Student: How does an antibody grip a surface where exposed aromatic and aliphatic groups sit among charged side chains? Covering the greasy parts risks stripping water from the charges.

Tutor: It needs nonpolar contact alongside suitable polar partners. That is the problem on this nucleotidyltransferase domain-containing protein from Bacillaceae. Every structure and binding outcome here is computed, not measured.

Student: The target sequence is MAEVHHREAILSKISNILRENLGDKQVTVYLFGSWAKGNIHTSSDIDIAIDHKNLPNGFLYRIRAAFEESTIPYQIDAIDLPNVDENFRNKVFREGIQWDVCKSESPLRTKH

The starting antibody Fv is VH: EVQLVESGGGLVQPGGSLRLSCAASGFSFNSHLIHWVRQAPGKGLEWVASIILEADLIYYADSVKGRFTISADTSKNTAYLQMNSLRAEDTAVYYCARGSDSHSHYRSLHYWGQGTLVTVSS VL: DIQMTQSPSSLSASVGDRVTITCRASQSISYNLAWYQQKPGKAPKLLIYSRSGLASGVPSRFSGSRSGTDFTLTISSLQPEDFATYYCQQGLGFRWTFGQGTKVEIK

Co-folded model of the target and the binder:
């Protein structure tokens, strides 16, 4: 139970950082990898994919810098989903948990 | 085609100054992470400084912080490294490099110039 | 900063040999490690990024692997053009650090 609350607290911090740096940009964010699957170790990365049409690189680098400067005690890998290979993109779509941070709405869907 | 060409290296006395240039072609400088990496003769690679102008982000290695200033001029598609208070240990070939367009791999240095030699000697 | 400790500092090998080079990070960097090849008088060339991604034009005889904070570059069958110095590199926190290099020489 403490591990579930810890994961949710971390993901909430991430969501706040994304919201602060994306503003009104229309993007789709996926959580994937071990954090999406629930296989979390102290050395586990938090893997995030950002889907967008024409988000300028400056926004992506600002988000990455904000994660690196945060108090979050995990390494966060923010991936530019339109610019990865098709196999990787399909893996994210298949295995990822989508959330919409731009609308300041509902918490992430969790699949069990 | 992405290309990076460094210039401005030369011989300078300790305490002196030099400005290096990195002229880019095949891409716009302002939206990419640009690095300076140096290599002392017979030694390994050492990161010096990085900039991404569009994000207003600049980073320095501790060994050069306060002495070196990285900047960029988008109208000339050129990055600069202003080196002040030079020391003998700053003697190196200075490379300009850019990160990958594959954004999942932005921490790697995909494109490199051929380098410019800076010698700091009496 | 995160220190990258590379071993060995040099090795001698023959064409056809399997060569391994190890890089250890001083703390977790996950899979965020790159490998570079540098020939004398030339700029470094990216070989491997992330876990096992080969840079464009890099032969399949090059591979990377990770066990915790230990990373290995493997050349499955050494070719004459592979005699060079190899560096590992990480870039977490927007602070880049390189291993000290491994020189691969002809025996």
């Amino acid at each position: 139970m403490a591990e579930v609350h810890h994961r949710e607290a971390i993901l909430s911090k991430i969501s706040n950082i994304l919201r602060e740096n994306l503003g009104d940009k229309q993007v789709t964010v996926y959580l994937f990898g071990s954090w999406a699957k629930g296989n979390i170790h102290t050395s586990s990365d938090i893997d995030i994919a950002i889907d967008h049409k024409n988000l300028p690189n400056g926004f992506l680098y600002r988000i990455r810098a904000a994660f690196e400067e945060s108090t979050i005690p995990y390494q966060i890998d923010a991936i530019d989903l339109p610019n990865v290979d098709e196999n990787f993109r399909n893996k994210v779509f298949r295995e990822g948990i989508q959330w919409d941070v731009c609308k300041s709405e509902s918490p992430l869907r969790t699949k069990h | 085609e992405v290309q990076l060409v460094e210039s401005g290296g030369g011989l300078v006395q300790p305490g002196g100054s030099l400005r290096l240039s990195c002229a880019a072609s095949g891409f716009s400088f302002n939206s990419h992470l640009i690095h300076w990496v140096r290599q002392a003769p017979g030694k390994g690679l050492e990161w010096v400084a990085s900039i991404i102008l569009e994000a207003d982000l600049i980073y320095y290695a501790d060994s050069v912080k306060g002495r070196f200033t990285i900047s960029a001029d988008t109208s000339k598609n050129t990055a600069y490294l202003q080196m002040n208070s030079l020391r003998a240990e700053d003697t190196a070939v200075y490379y300009c490099a850019r990160g990958s367009d594959s954004h999942s791999h932005y921490r790697s240095l995909h494109y490199w110039g051929q380098g410019t030699l800076v010698t700091v000697s009496s | 900063d995160i220190q990258m400790t590379q071993s060995p500092s040099s090795l001698s090998a023959s064409v056809g040999d399997r060569v391994t080079i190890t890089c250890r990070a001083s703390q977790s960097i996950s899979y965020n490690l790159a490998w570079y090849q540098q020939k004398p008088g030339k700029a470094p060339k990216l070989l491997i990024y992330s876990r096992s991604g080969l840079a464009s034009g890099v032969p399949s005889r090059f591979s990377g692997s990770r066990s915790g904070t230990d990373f290995t570059l493997t050349i499955s069958s050494l070719q004459p053009e592979d005699f060079a110095t190899y560096y590992c590199q990480q870039g977490l926190g927007f602070r880049w650090t390189f291993g000290q290099g491994t020189k691969v020489e002809i025996k």

Numbering is sequential along each chain, with HC and LC marking the antibody's heavy and light chains. What happens with LC serine 30 to glycine and LC leucine 92 to phenylalanine?

Tutor: That candidate scores below the start. LC Ser30 hydrogen-bonds to target Asp45 and, through a backbone bond, Gln75; glycine keeps neither link. LC Phe92 rests on Gln75 as leucine does, so the lost polar contacts may matter.

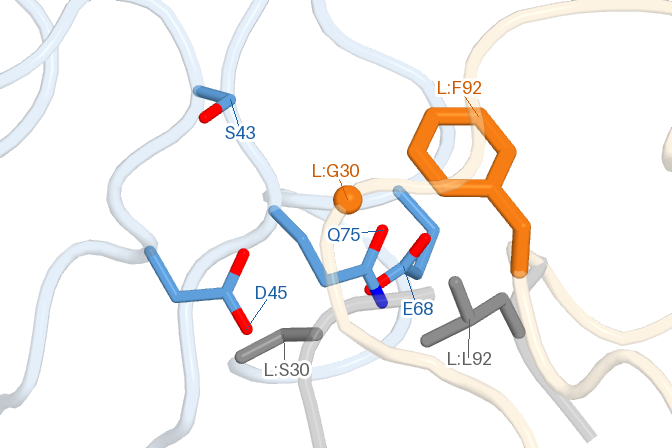
LC serine 30 to glycine and leucine 92 to phenylalanine near target Asp45 and Gln75, with old side chains gray, new ones orange and target residues blue. Only one of the repeated predictions is pictured each time, with dashes for its possible hydrogen bonds; the discussion ignores those that don't recur across predictions.

Student: What about LC leucine 92 to tyrosine with LC phenylalanine 94 to leucine?

Tutor: The pair is predicted to destabilize the complex greatly. LC Phe94 normally lies against target Tyr61, Arg64, Ala65 and Glu68, and LC Leu92 against Gln75. No reliable binding geometry emerges, so blame cannot be assigned.

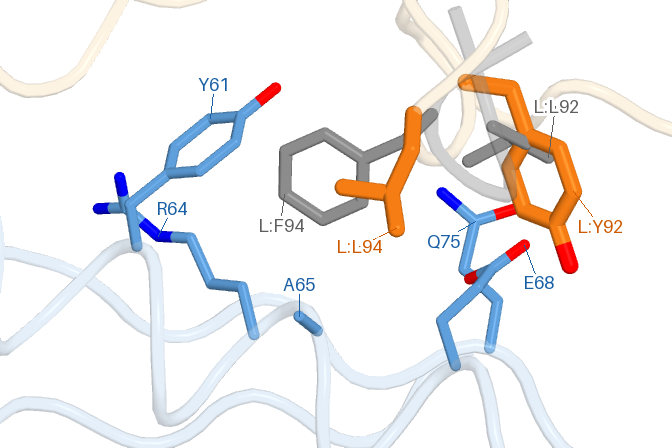
LC leucine 92 to tyrosine and phenylalanine 94 to leucine near target Tyr61, Glu68 and Gln75.

Student: HC aspartate 101 to tryptophan with LC glycine 93 to threonine?

Tutor: This scores far below the running best, with an uncertain pose. HC Asp101 has no consistent target contact, while LC Gly93 makes a backbone hydrogen bond to target Glu68. Either bulkier residue might distort its loop.

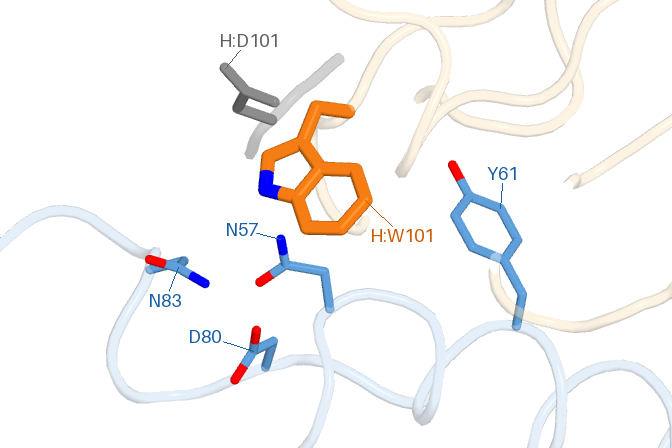
HC aspartate 101 to tryptophan near target Asn57, Tyr61 and Asp80.

Student: HC leucine 57 to valine and LC isoleucine 29 to glutamine?

Tutor: A large destabilization is predicted, and placement becomes unreliable. Valine may be too short to cover target Tyr61 and Ala65 as HC Leu57 does. LC Ile29 only grazes target Gln75, but could support its own loop.

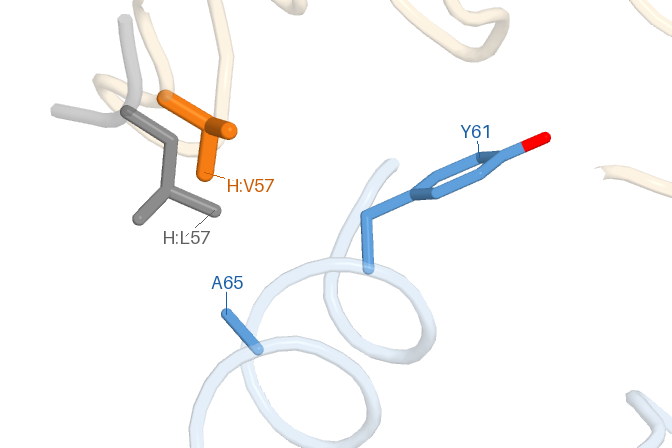
HC leucine 57 to valine near target Tyr61 and Ala65.

Student: How about HC serine 31 to alanine with HC tyrosine 59 to serine?

Tutor: The candidate scores far below the running best and has no dependable pose. HC Ser31 makes a backbone hydrogen bond to target Asn57, and HC Tyr59 merely brushes target Ala65 and Glu69. These contacts hardly explain such a drop.

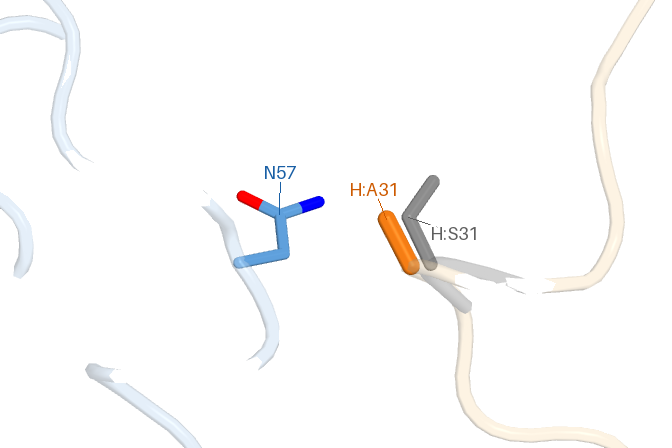
HC serine 31 to alanine near target Asn57, with the variant overlaid on the earlier pose.

Student: HC alanine 55 to glutamine plus HC histidine 103 to asparagine?

Tutor: Together they are predicted to destabilize the complex. HC Gln55 stays against target Gly58 and adds a backbone hydrogen bond with Arg62, while HC Asn103 gains one with target Arg64. However, hydrogen bonds to target Asn57 and Gly58 vanish, as does HC Arg107's salt bridge to Asp77, apparently a poor exchange.

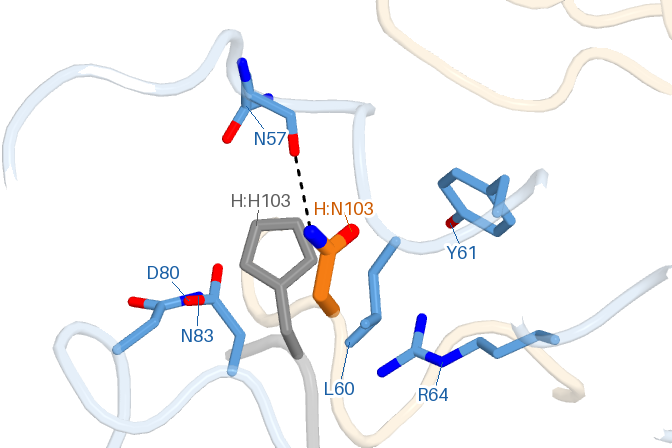
HC histidine 103 to asparagine near target Arg64, Asp80 and Asn83.

Student: HC glutamate 54 to leucine with LC leucine 92 to methionine?

Tutor: It scores below the running best. HC Leu54 touches target Asn57, but its hydrocarbon side chain cannot replace glutamate's hydrogen bond to the Gly58 backbone. HC Ser31 also loses its bond, and LC Met92 only skims target Gln75 and Glu68.

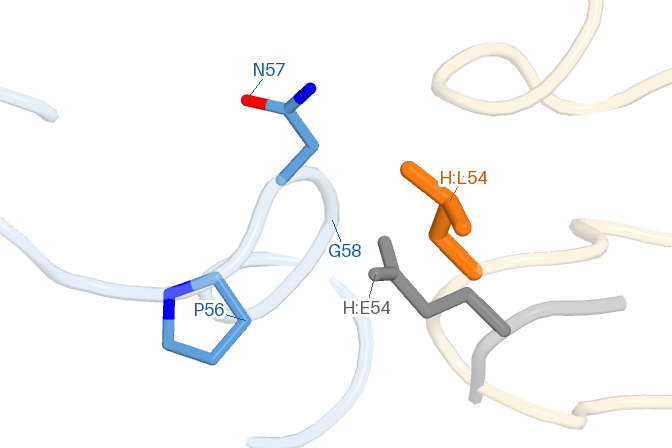
HC glutamate 54 to leucine near target Pro56, Asn57 and Gly58.

Student: HC tyrosine 106 to glutamate and LC serine 28 to threonine?

Tutor: These are predicted to destabilize the complex severely, leaving the pose unresolved. HC Tyr106 lies against target Tyr61 and Arg64, whereas LC Ser28 scarcely reaches the target. Replacing that ring with a charge seems the likelier cause.

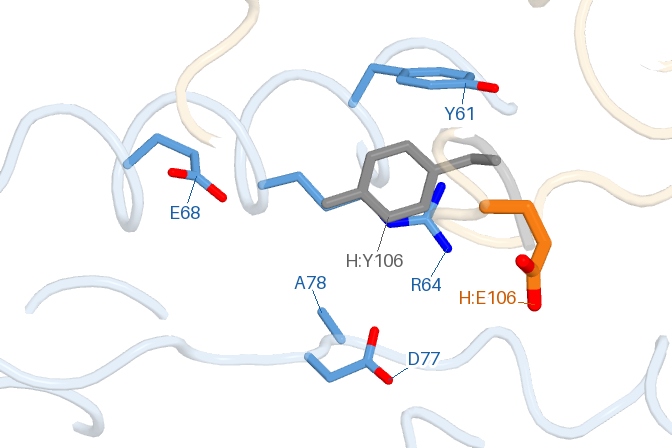
HC tyrosine 106 to glutamate near target Tyr61 and Arg64, with the variant overlaid on the earlier pose.

Student: And HC tyrosine 106 to glycine with LC glycine 93 to lysine?

Tutor: That scores below the running best. LC Lys93 keeps the backbone bond to target Glu68 and adds packing and a salt bridge there. HC Gly106 gives up most of the ring's contact, probably outweighing that gain, although HC His105 now reaches target Arg64, Asp77 and Ala78.

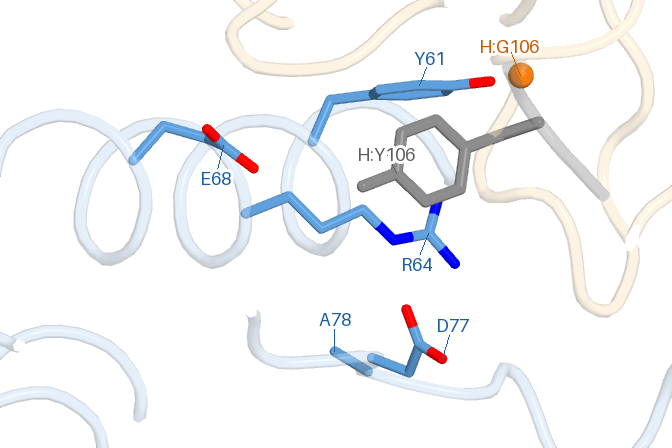
HC tyrosine 106 to glycine near target Tyr61 and Arg64.

Student: HC serine 102 to aspartate with LC phenylalanine 94 to leucine?

Tutor: The candidate scores about level with the running best and is not kept. LC Leu94 retains only target Tyr61, polar links to Glu68 and Asp45 disappear, and HC Asp102 approaches the like-charged target Asp85. New contacts from HC His103 to target Asn83, and HC Ser104 to Val84 and Phe88, may compensate.

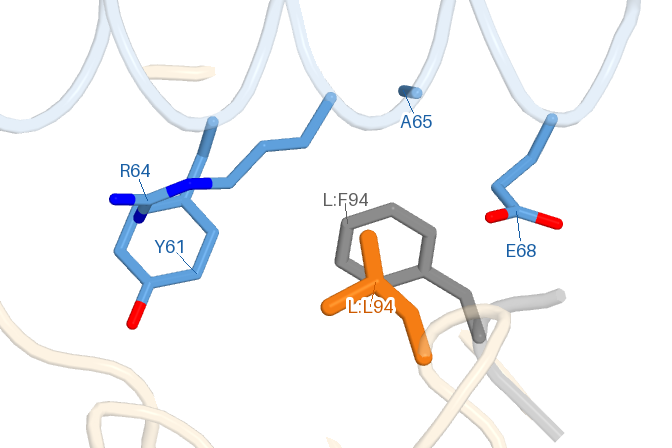
LC phenylalanine 94 to leucine near target Tyr61, Arg64, Ala65 and Glu68.

Student: HC leucine 33 to phenylalanine and HC alanine 55 to proline?

Tutor: Marked destabilization is predicted, without a trustworthy pose. HC Leu33 meets target Tyr61, and HC Ala55 meets Gly58. Phenylalanine might crowd the first contact, or proline might bend the loop at the second.

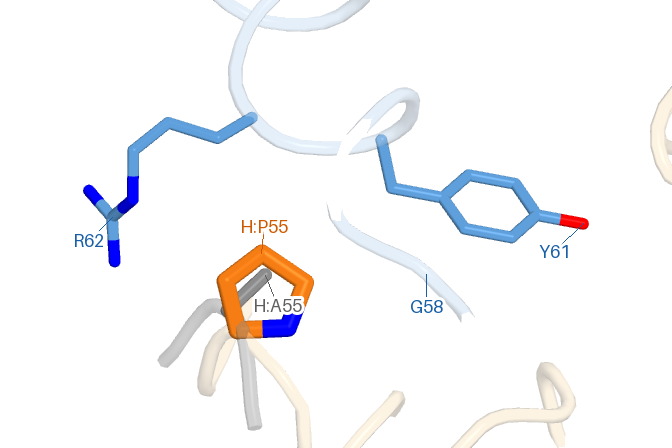
HC alanine 55 to proline near target Gly58, Tyr61 and Arg62.

Student: HC serine 102 to threonine with HC tyrosine 106 to glutamate?

Tutor: This scores far below the running best, again with no settled pose. HC Ser102 only grazes target Asn83. Glutamate has now accompanied two large drops, suggesting that it suits this spot poorly despite nearby target Arg64, perhaps because Glu68 and Asp77 are also close.

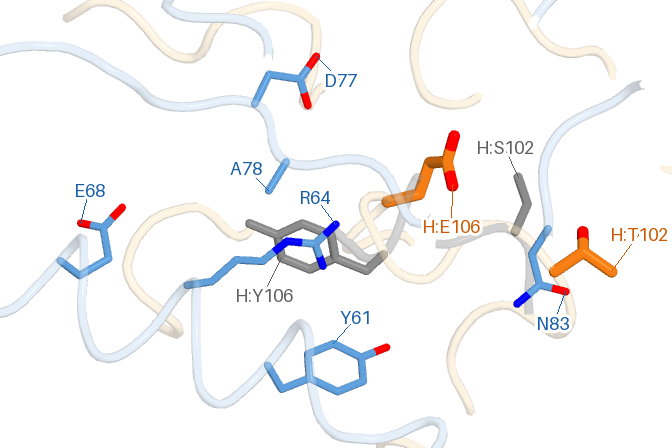
HC serine 102 to threonine and tyrosine 106 to glutamate near target Tyr61, Arg64 and Asn83.

Student: HC histidine 103 to threonine and HC serine 104 to tyrosine?

Tutor: The pair is predicted to stabilize the complex and becomes the running best. Where histidine makes only glancing contact, HC Thr103 hydrogen-bonds to target Arg64 and the Asp80 backbone. HC Tyr104 extends serine's contact with target Ile79 across hydrophobic Val84 and Phe88. Either could help, despite the loss of HC Arg107's salt bridge to Asp77.

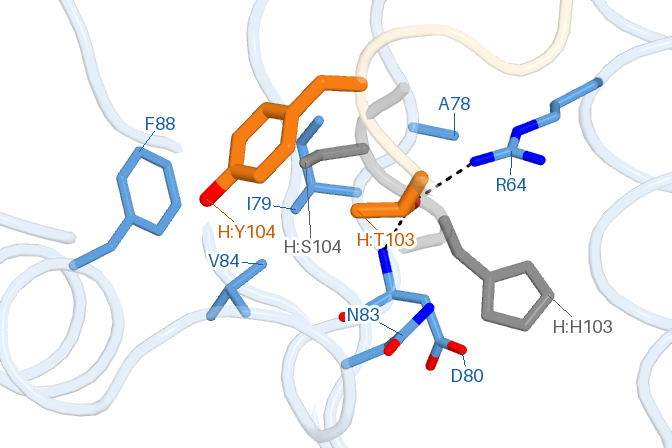
HC histidine 103 to threonine and serine 104 to tyrosine near target Arg64, Ile79, Asp80 and Phe88.

Student: From there, HC tyrosine 104 to asparagine with LC glycine 93 to lysine?

Tutor: It scores above the running best, and both substitutions carry forward. HC Asn104 trades the hydrophobic patch for packing on target Asp80 and a hydrogen bond to its backbone. HC Thr103 shifts against target Asn57, Leu60 and Tyr61, rearranging its hydrogen bonds. LC Lys93 lies against target Glu68, replacing glycine's backbone bond. Their separate contributions are unknown.

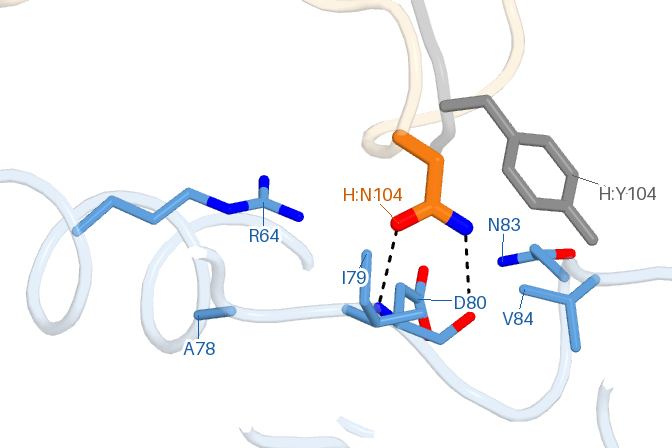
HC tyrosine 104 to asparagine near target Ile79, Asp80 and Val84, with the old binder overlaid on the new pose.

Student: HC serine 31 to arginine and HC tyrosine 106 to leucine?

Tutor: They are predicted to destabilize the complex. HC Arg31 preserves the backbone bond to target Asn57, and HC Leu106 still touches Tyr61 and Arg64, but LC Phe94 loses Tyr61. A flat ring may organize this cluster better than leucine.

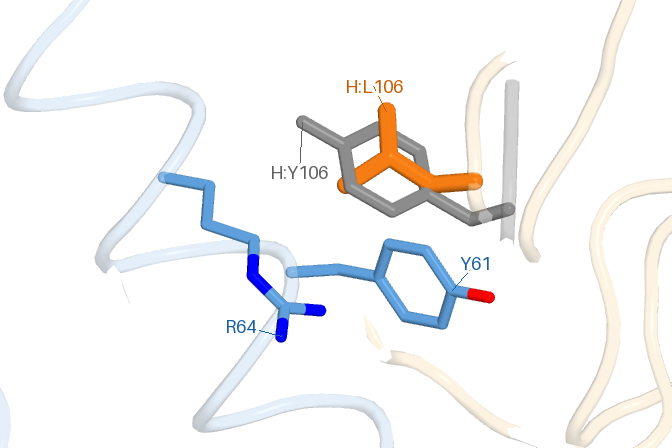
HC tyrosine 106 to leucine near target Tyr61 and Arg64.

Student: HC leucine 57 to glycine with HC threonine 103 to isoleucine?

Tutor: This candidate scores below the running best. HC Gly57 leaves target Tyr61 and Ala65 without leucine's cover. HC Ile103 keeps threonine's packing and backbone bond to target Arg64, but lacks a hydroxyl and loses the hydrogen bond to Asp80. Either loss could matter.

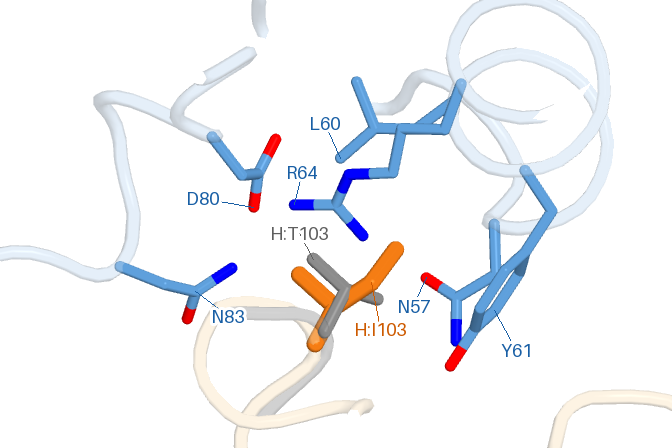
HC threonine 103 to isoleucine near target Leu60, Tyr61, Arg64 and Asp80.

Student: Which design comes out best overall?

Tutor: The one carrying HC Thr103, HC Asn104 and LC Lys93, which scores far above the start and has a confidently predicted interface.

Its sequence is VH: EVQLVESGGGLVQPGGSLRLSCAASGFSFNSHLIHWVRQAPGKGLEWVASIILEADLIYYADSVKGRFTISADTSKNTAYLQMNSLRAEDTAVYYCARGSDSTNHYRSLHYWGQGTLVTVSS VL: DIQMTQSPSSLSASVGDRVTITCRASQSISYNLAWYQQKPGKAPKLLIYSRSGLASGVPSRFSGSRSGTDFTLTISSLQPEDFATYYCQQGLKFRWTFGQGTKVEIK

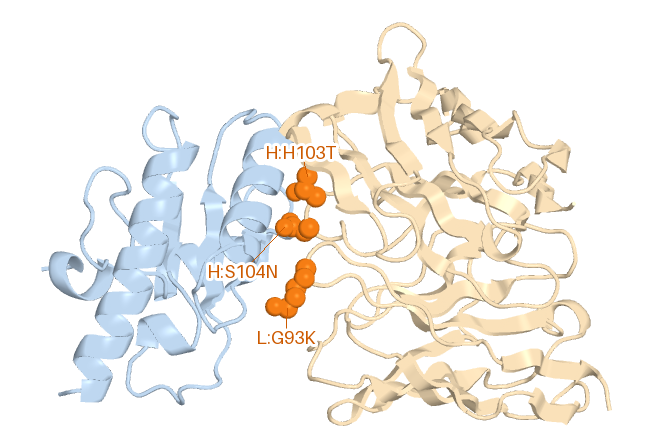
The whole final complex, with the target pale blue, the binder pale orange and side chains that differ from the start as orange spheres.

Student: So what does this target want from a binder?

Tutor: The predictions favor surrounding target Tyr61 with nonpolar side chains: HC Leu33, Ile52 and Leu57, plus the rings of HC Tyr106 and LC Phe94, although leucine at LC 94 is tolerated in one pairing. Around that core, they favor HC Ser31 and Glu54 hydrogen-bonding at target Asn57 and Gly58, small polar residues at HC 103 and 104 engaging target Asp80, and LC Lys93 beside target Glu68.

Since every substitution comes with a partner, individual preferences remain inferences. The predictions argue against shortening HC Leu57, giving up HC Glu54's hydrogen bond, or removing the ring at HC 106, especially for an acidic side chain.